# Fitting a minibinder to a charged and greasy site on a DUF1311 protein

How do you cover a greasy surface when charged side chains run all through it? Burying hydrocarbon is generally favorable, but pulling a charge out of water is costly unless it finds a partner. That is the problem posed by our target, a DUF1311 domain-containing protein from Synechococcales, whose helices and loops mix nonpolar residues with arginines and glutamates.

Here is the target: MRHVLTLSLACCWLTAPVMAAEVEACRNLLEQRNALAEQAMKAEIALVRTTRERICPVLSQQADGANANDHNETTIDYQALIECRRKAEEQLLRSRRVFYVNIQQFRFYTAAGAKLARQADGLMQQMQDQECPQLR

And here is the starting minibinder, 94 residues long: MKKIPFAFNIDGRSFYEDSVEGGKIYIKALLIKYGVSKEEQKKILKKFDELAEKSIDLLAEYIEKVLKKLDIEVVNVEKIGSFIVVTVKEKEKK

Folding the sequences together gives this model.
């Protein structure tokens, strides 16, 4: 009979190490997901940059870097720059085909990043399925 | 000067940048679109630069705070690896 009380106290102690192990496992999943998502986005940014440089003048360092005191000097330049970059993105997606879509963020991936993005979203689903806490 | 990669989605269009200057292009464009005064734009972009030198986490939080004050749907602002990921949509018609 006295061993039953001891077992109850031991259960409280055992749950603390188990909870720490669950948080660590969830943190590892989050780190893996973030690495894959980052690699997917890096692969896509390289393609977007190439398309943008072919179609649009490179004004990013000139649009803001020409004079820090003239942020509104070329309001038309900012809108035209964004519109050209939108057209470059559309051309990229039409020419290379969309292979994966992250529906939550409306983010489109070509073959360059699609496998990595799909794998990253699979890890997010796994974290959700095992009820990982919000990690910070 | 600092290399901070951004992934924007604005009204269903993806934009990638790999510099603070690149990221500011889209932030300024949104501020202009939603009628933020030139004085306030200057303050916001200055704060953007200051936080970019201090902490990417603080910068992401500030971006979300700024965008939530606009009449725009902020779907997501988060840090993923080294990326600041920003997703916004125009709010539904009345």
């Amino acid at each position: 009979m006295r061993h039953v009380l001891t077992l109850s106290l031991a259960c409280c102690w055992l749950t603390a190490p188990v909870m720490a192990a669950e948080v660590e496992a969830c943190r590892n999943l989050l780190e893996q997901r973030n690495a894959l998502a980052e690699q997917a986005m890096k692969a896509e940014i390289a393609l977007v940059r190439t398309t943008r440089e072919r179609i649009c003048p490179v004004l990013s360092q000139q649009a803001d870097g020409a004079n820090a005191n003239d942020h509104n000097e070329t309001t038309i330049d900012y809108q035209a720059l964004i519109e050209c970059r939108r057209k470059a993105e559309e051309q990229l997606l039409r020419s290379r085909r969309v292979f994966y879509v992250n529906i939550q963020q409306f983010r489109f991936y070509t073959a360059a990043g699609a496998k990595l993005a799909r794998q990253a979203d699979g890890l997010m689903q796994q974290m959700q399925d095992q009820e990982c806490p919000q990690l910070r | 000067m600092k290399k901070i990669p951004f992934a924007f989605n604005i009204d269903g269009r993806s934009f990638y940048e790999d510099s603070v200057e690149g990221g500011k292009i889209y932030i300024k464009a949104l501020l202009i679109k939603y009628g933020v005064s030139k004085e306030e734009q200057k303050k916001i972009l200055k704060k953007f630069d200051e936080l970019a030198e201090k902490s990417i986490d603080l910068l992401a939080e500030y971006i979300e705070k700024v965008l939530k004050k606009l009449d725009i749907e902020v779907v997501n602002v988060e840090k993923i690896g080294s990326f600041i990921v920003v997703t916004v949509k125009e709010k539904e018609k009345k």

All the structures and effects on binding we discuss come from computation, and none from experiment. Each candidate is built on the best design so far, which we call the reference, and is compared with it. Replacements are always in the binder.

## S82T

We begin with S82T, and predicted binding is essentially unchanged. In this binder loop, serine hydrogen-bonds to the target's E38 through both backbone and side chain. Threonine keeps that arrangement and adds some packing against E38, to no evident advantage. The starting design remains the reference.

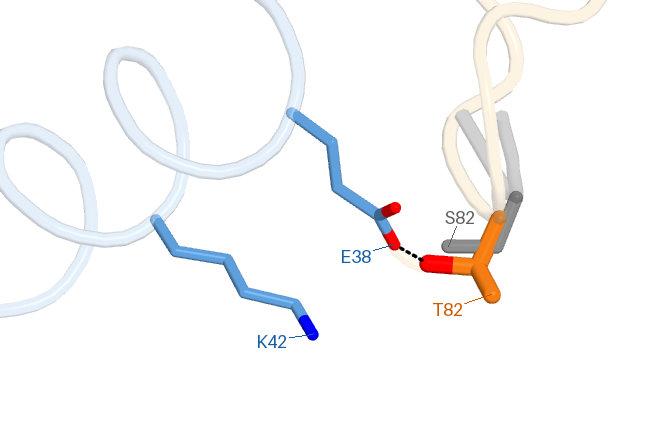
S82T beside the target's E38 and K42, with the old side chain in gray, the new one in orange and target residues in blue. The close-ups each come from a single predicted structure, whose polar contacts are dashed; the description keeps to bonds found in a majority of the models.

## E17W and I80D

Pairing E17W with I80D gives a poorer predicted binder. E17, on the binder's second strand, forms salt bridges with the target's R52 and R85, whereas tryptophan only grazes its I45. On the third strand, D80 pairs with the target's R33 but gives up isoleucine's packing on N34 and M41. The binder also shifts, and its Y16 loses a backbone hydrogen bond to the target's R52. Either replacement could be responsible, and we keep neither.

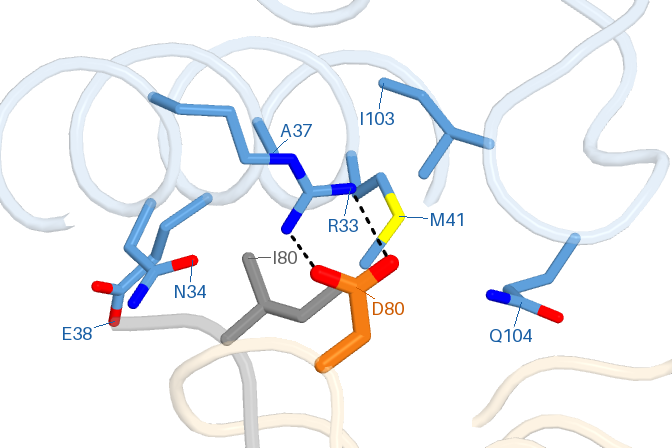
I80D with target residues including R33, N34 and M41.

## E17I and F83L

With E17I and F83L, predicted binding is weaker. Isoleucine has no charge to offer the target's R52 and R85. On the fourth strand, leucine still rests on the target's E38 and M41 but no longer reaches K42. Lost charge pairing and reduced coverage may both contribute, so the reference stands.

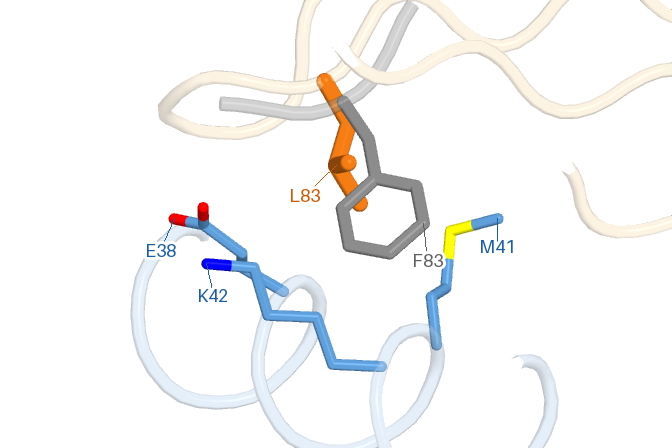
F83L against the target's E38, M41 and K42.

## Y16F and E17G

Next come Y16F and E17G, a predicted loss. Like tyrosine, F16 lies across the target's M41, E44, I45 and V48, with its backbone hydrogen-bonded to R52. Glycine, though, drops the salt bridges at position 17 and may loosen the strand. That makes E17G the likelier cause, although the pair is not separated. We leave both behind.

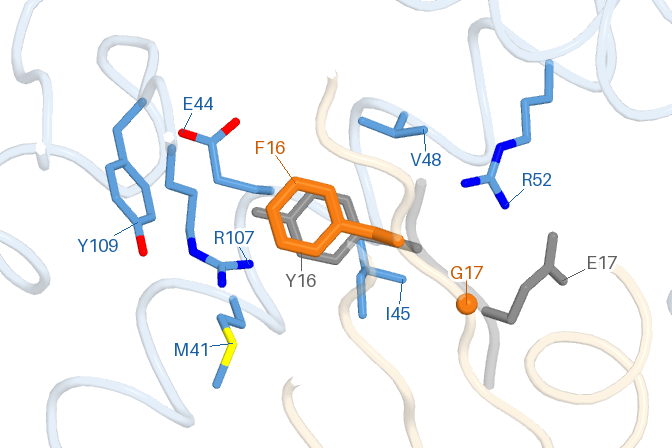
Y16F and E17G with target residues including M41, I45, V48 and R52.

## N9M and S14Q

The combination of N9M and S14Q makes a better predicted binder. On the first strand, asparagine packs on the target's F106 and hydrogen-bonds to its backbone. Methionine gives up that bond but packs on both F106 and R107. On the neighboring strand, serine hardly reaches the target, while glutamine packs on its F108 and hydrogen-bonds to that residue's backbone.

Longer side chains seem to suit this target loop, which offers both aromatic rings and backbone polar groups. We cannot divide the credit, and both replacements enter the reference.

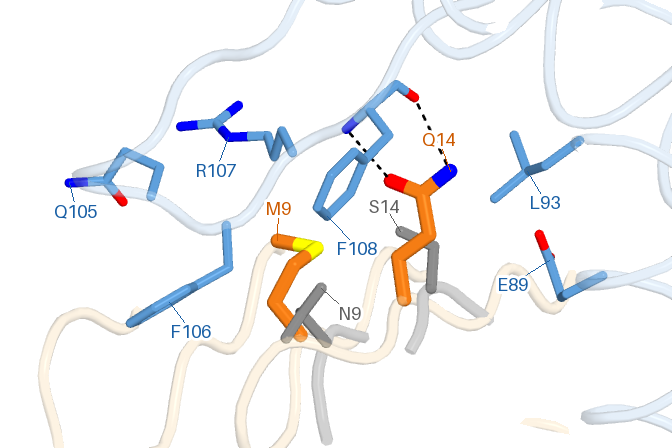
S14Q and N9M near target residues including F106, R107 and F108.

## D49W and K79F

For D49W with K79F, the predicted effect is strongly negative. Neither original residue, on the second helix and third strand respectively, has a lasting target contact. W49 has none either, and F79 only brushes the target's N34. Elsewhere, the binder's M9 comes off the target's F106, and its I80 comes off N34. The local contacts do not explain so large a loss, and the pair is dropped.

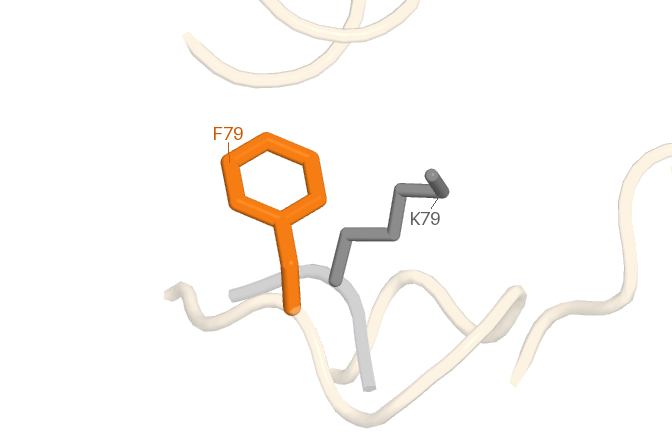
K79F, with no target residue close enough to be drawn.

## R13L and E78Y

R13L together with E78Y brings a predicted loss. On the second strand, leucine packs on the target's R86, as arginine does. On the third, E78 pairs with the target's R33 and R107, and tyrosine trades those salt bridges for a glancing touch on R107. The binder's M9, I25 and V85 also lose packing. The missing acid is a plausible cause, but leucine may share the blame. The reference stays.

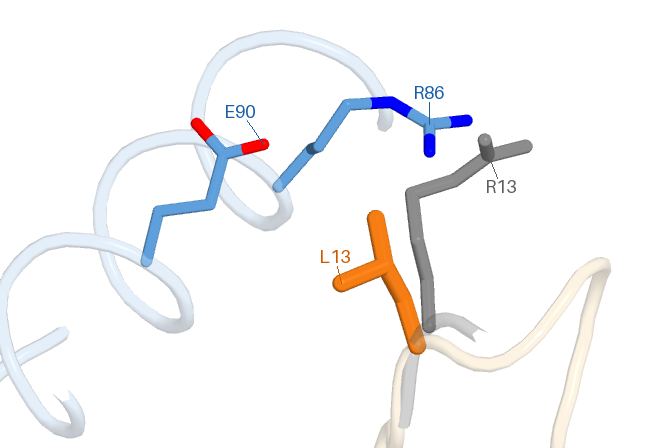
R13L beside the target's R86 and E90.

## Q14M and E21Y

Predicted binding is much weaker with Q14M and E21Y. Methionine lacks glutamine's amide, and both the hydrogen bond and the close packing at the target's F108 disappear. On the first helix, Y21 gains packing on the target's A63, A66 and N67, where glutamate has no stable contact. Added surface evidently need not mean a predicted gain, and we take neither replacement forward.

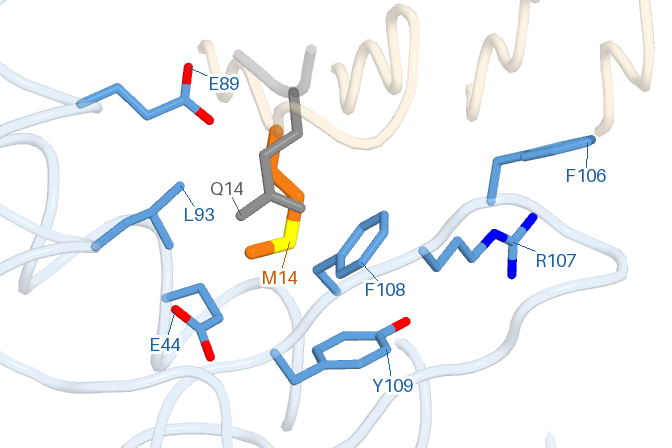
Q14M with target residues including E89, F106 and F108.

## E17R and F83L

Combining E17R with F83L yields a far poorer predicted binder. Arginine brings a positive charge to a position that faces the target's R52 and R85, and it finds no lasting partner. L83 now packs only on the target's E38. The binder shifts, and its D18 loses a salt bridge to the target's R49. Charge repulsion is a reasonable inference, though leucine is changed too. We keep the reference.

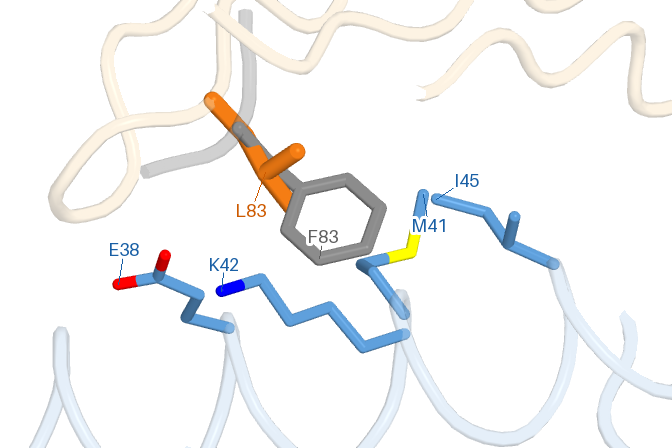
F83L with the target's E38, M41, K42 and I45.

## K28V

K28V, on its own, is a predicted gain. On the binder's first helix, both lysine and valine pack against the target's Y78. Valine may suit the ring because it offers compact hydrocarbon without a flexible, charged tail. The benefit could also be indirect, since the binder's R13 gains salt bridges to the target's E89 and E90, and the Q14 backbone hydrogen-bonds to E89. V28 joins the reference.

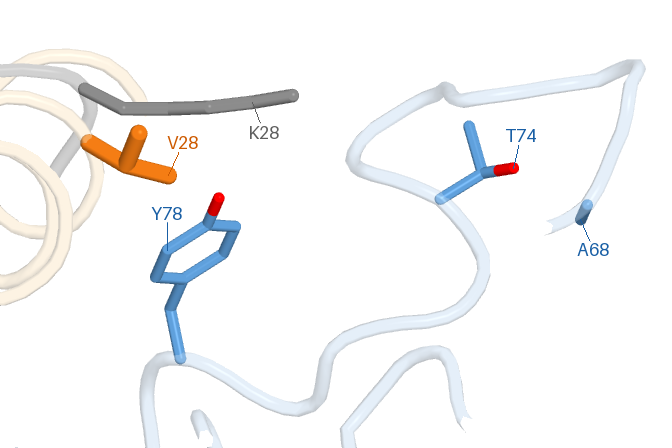
K28V near the target's A68, T74 and Y78.

## P5Y and R13Y

With P5Y and R13Y, the predicted effect is about neutral. Y5, in a binder loop, packs on the target's K42 and I45, where proline only skims I45. Y13 gives up arginine's salt bridges to the target's E89 and E90, but also removes a positive charge beside its R86. The ring packs along these side chains and hydrogen-bonds to E90. Gains and losses may cancel, and the reference is unchanged.

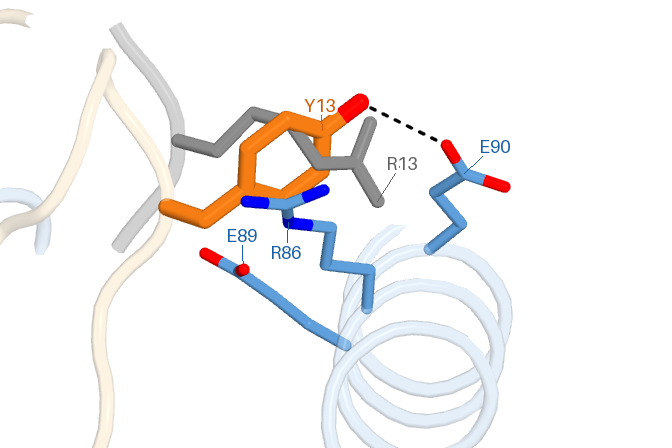
R13Y among the target's R86, E89 and E90.

## K79R and E92K

K79R and E92K leave predicted binding much as it is. These strand and loop positions make no sustained target contact before or after, which presumably explains why even a charge reversal passes unnoticed. Neither is adopted.

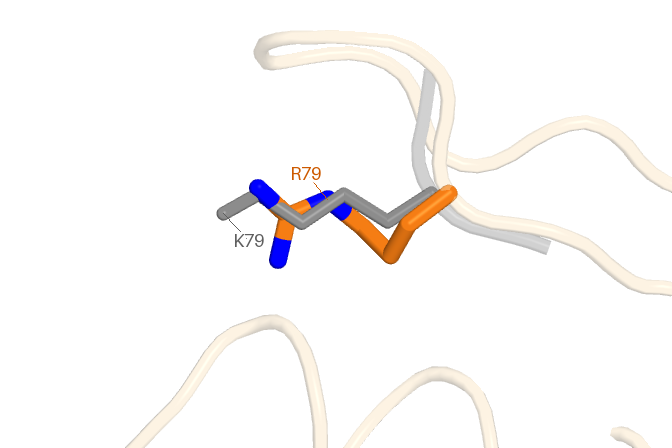
K79R, with no target residue near enough to appear.

## Y16W and E78D

The candidate carrying Y16W and E78D is a poorer predicted binder. Tryptophan covers the same target patch as tyrosine, from M41 to V48, and keeps the backbone bond to R52. The shorter acid at position 78 switches from the target's R107 to R136. Meanwhile, the binder's R13 and Q14 lose their polar links to the target's E89. Extra ring bulk or shorter reach could be at fault, and we retain Y16 and E78.

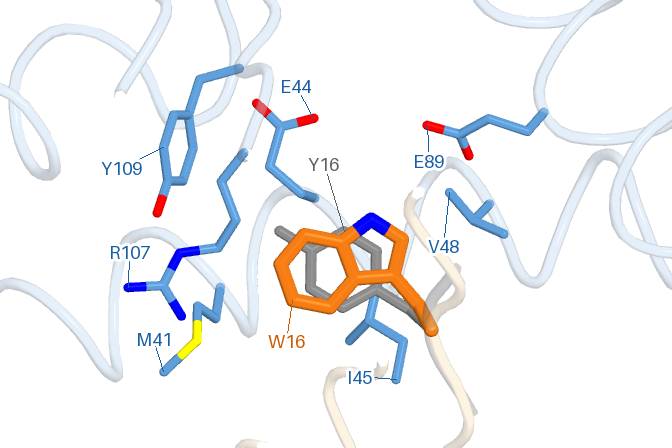
Y16W with target residues including M41, E44, I45 and V48.

## A7L and R13Y

When A7L accompanies R13Y, predicted binding is stronger. Alanine on the first strand scarcely reaches the target's M41, while leucine packs on both M41 and F106. Y13 again replaces arginine's salt bridges with packing on the target's R86, E89 and E90 and a hydrogen bond to E90.

The binder settles into a new position. Its G12 backbone bonds to the target's R107, and Q14 leaves the target's F108 for E89 and F106. Since R13Y brings no net benefit alongside P5Y, leucine is an attractive explanation, but this pair cannot establish that. Both go into the reference.

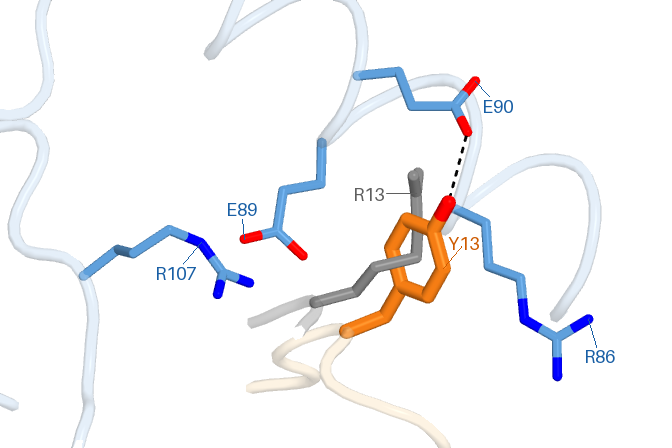
R13Y with the target's R86, E89, E90 and R107.

## L7V

Now take L7V alone: the predicted effect is negative. Valine still packs on the target's M41 but falls short of F106. The binder shifts, M9 also leaves the target's F106, and G12 loses its backbone bond to R107. Leucine's extra length appears to matter for spanning this nonpolar patch, so L7 stays.

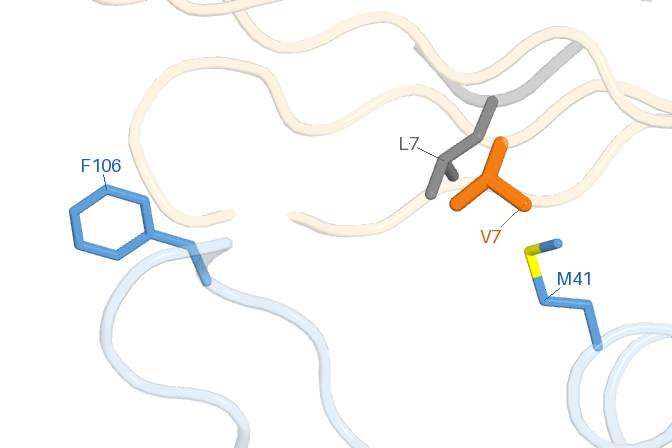
L7V by the target's M41 and F106.

## E17Q

E17Q produces a large predicted loss. Glutamine is nearly the same size and shape as glutamate, yet the salt bridges to the target's R52 and R85 give way to faint contact. The binder's I80 and V85 also come off the target's F106. This replacement isolates position 17 and points to the negative charge itself, consistent with the losses in every other candidate that removes it. We keep E17.

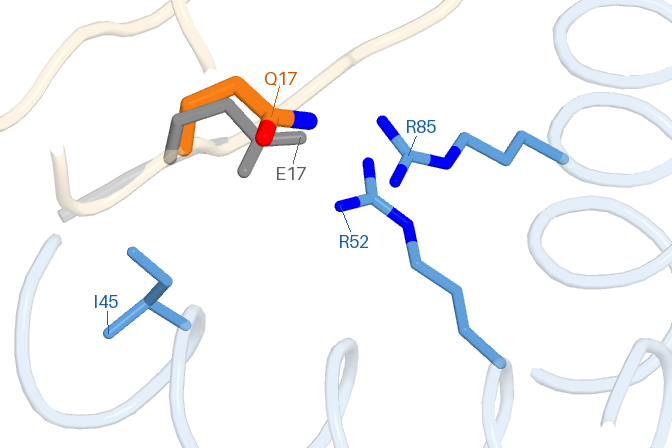
E17Q facing the target's I45, R52 and R85.

## D18E and I25F

With D18E and I25F, we get a much poorer predicted binder. In the loop after the second strand, glutamate preserves aspartate's salt bridge to the target's R49 and adds packing on I45 and R49. On the first helix, phenylalanine keeps isoleucine's contact with the target's L81, leaves H71, and reaches Y78, I82 and R85. But the binder's Y26 and A29 lose hydrogen bonds to the target's R52 and Q79. The added bulk may unseat the helix, though we cannot say through which replacement. Neither is kept.

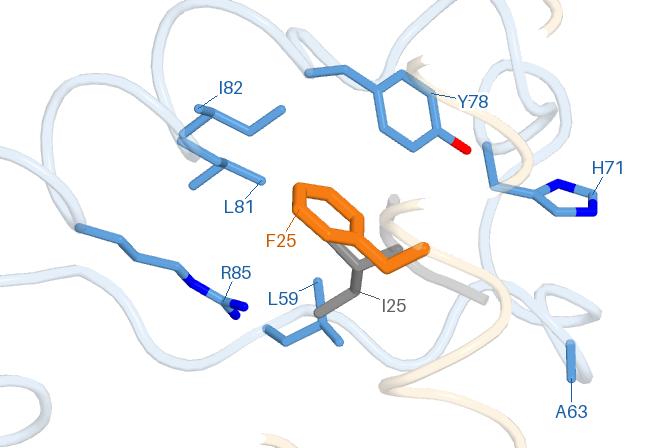
I25F with target residues including H71, Y78, L81, I82 and R85.

## What this target wants from a binder

The best design overall carries A7L, N9M, R13Y, S14Q and K28V. Its predicted binding is far stronger than that of the starting design, and its interface is modelled with confidence.

Here is its sequence: MKKIPFLFMIDGYQFYEDSVEGGKIYIVALLIKYGVSKEEQKKILKKFDELAEKSIDLLAEYIEKVLKKLDIEVVNVEKIGSFIVVTVKEKEKK

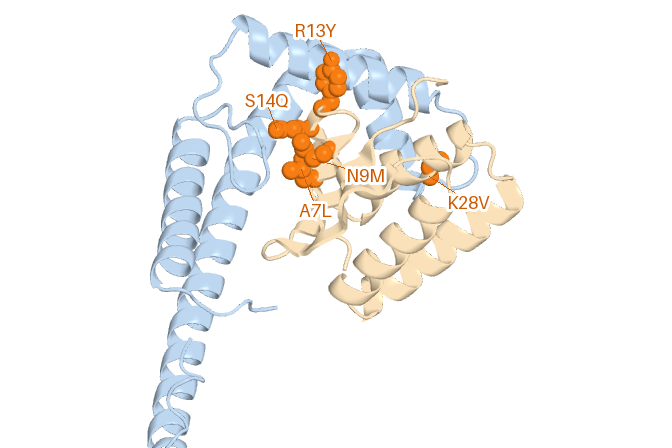
The whole final complex, with the target in pale blue, the binder in pale orange and side chains that differ from the start as orange spheres.

The predictions favor a binder whose second strand carries the center of the interface. The clearest preference is for glutamate at position 17, facing the target's R52 and R85, with D18 alongside pairing with R49. The binder's aromatic F15 and Y16 cover the target helices around I82 and I45. Y13 and Q14 combine packing with hydrogen bonds near the target's E89, E90 and R107, although their individual contributions remain unresolved.

Around that strand, the predictions favor nonpolar side chains of the appropriate length: leucine at position 7 to span the target's M41 and F106, methionine at 9 against F106, and compact valine at 28 against Y78. At the edge, the binder's F83 covers the target's M41 and K42, and either serine or threonine at 82 can hydrogen-bond to E38.

They argue against removing the charge at binder position 17 or shortening leucine 7 to valine. More tentatively, since the evidence comes from pairs, they discourage replacing Q14, E78 or F83, enlarging Y16 or I25, and adding aromatic rings where the binder has little target contact. On this surface, extra packing is no guarantee of a predicted gain, especially when established salt bridges and hydrogen bonds are lost along the way.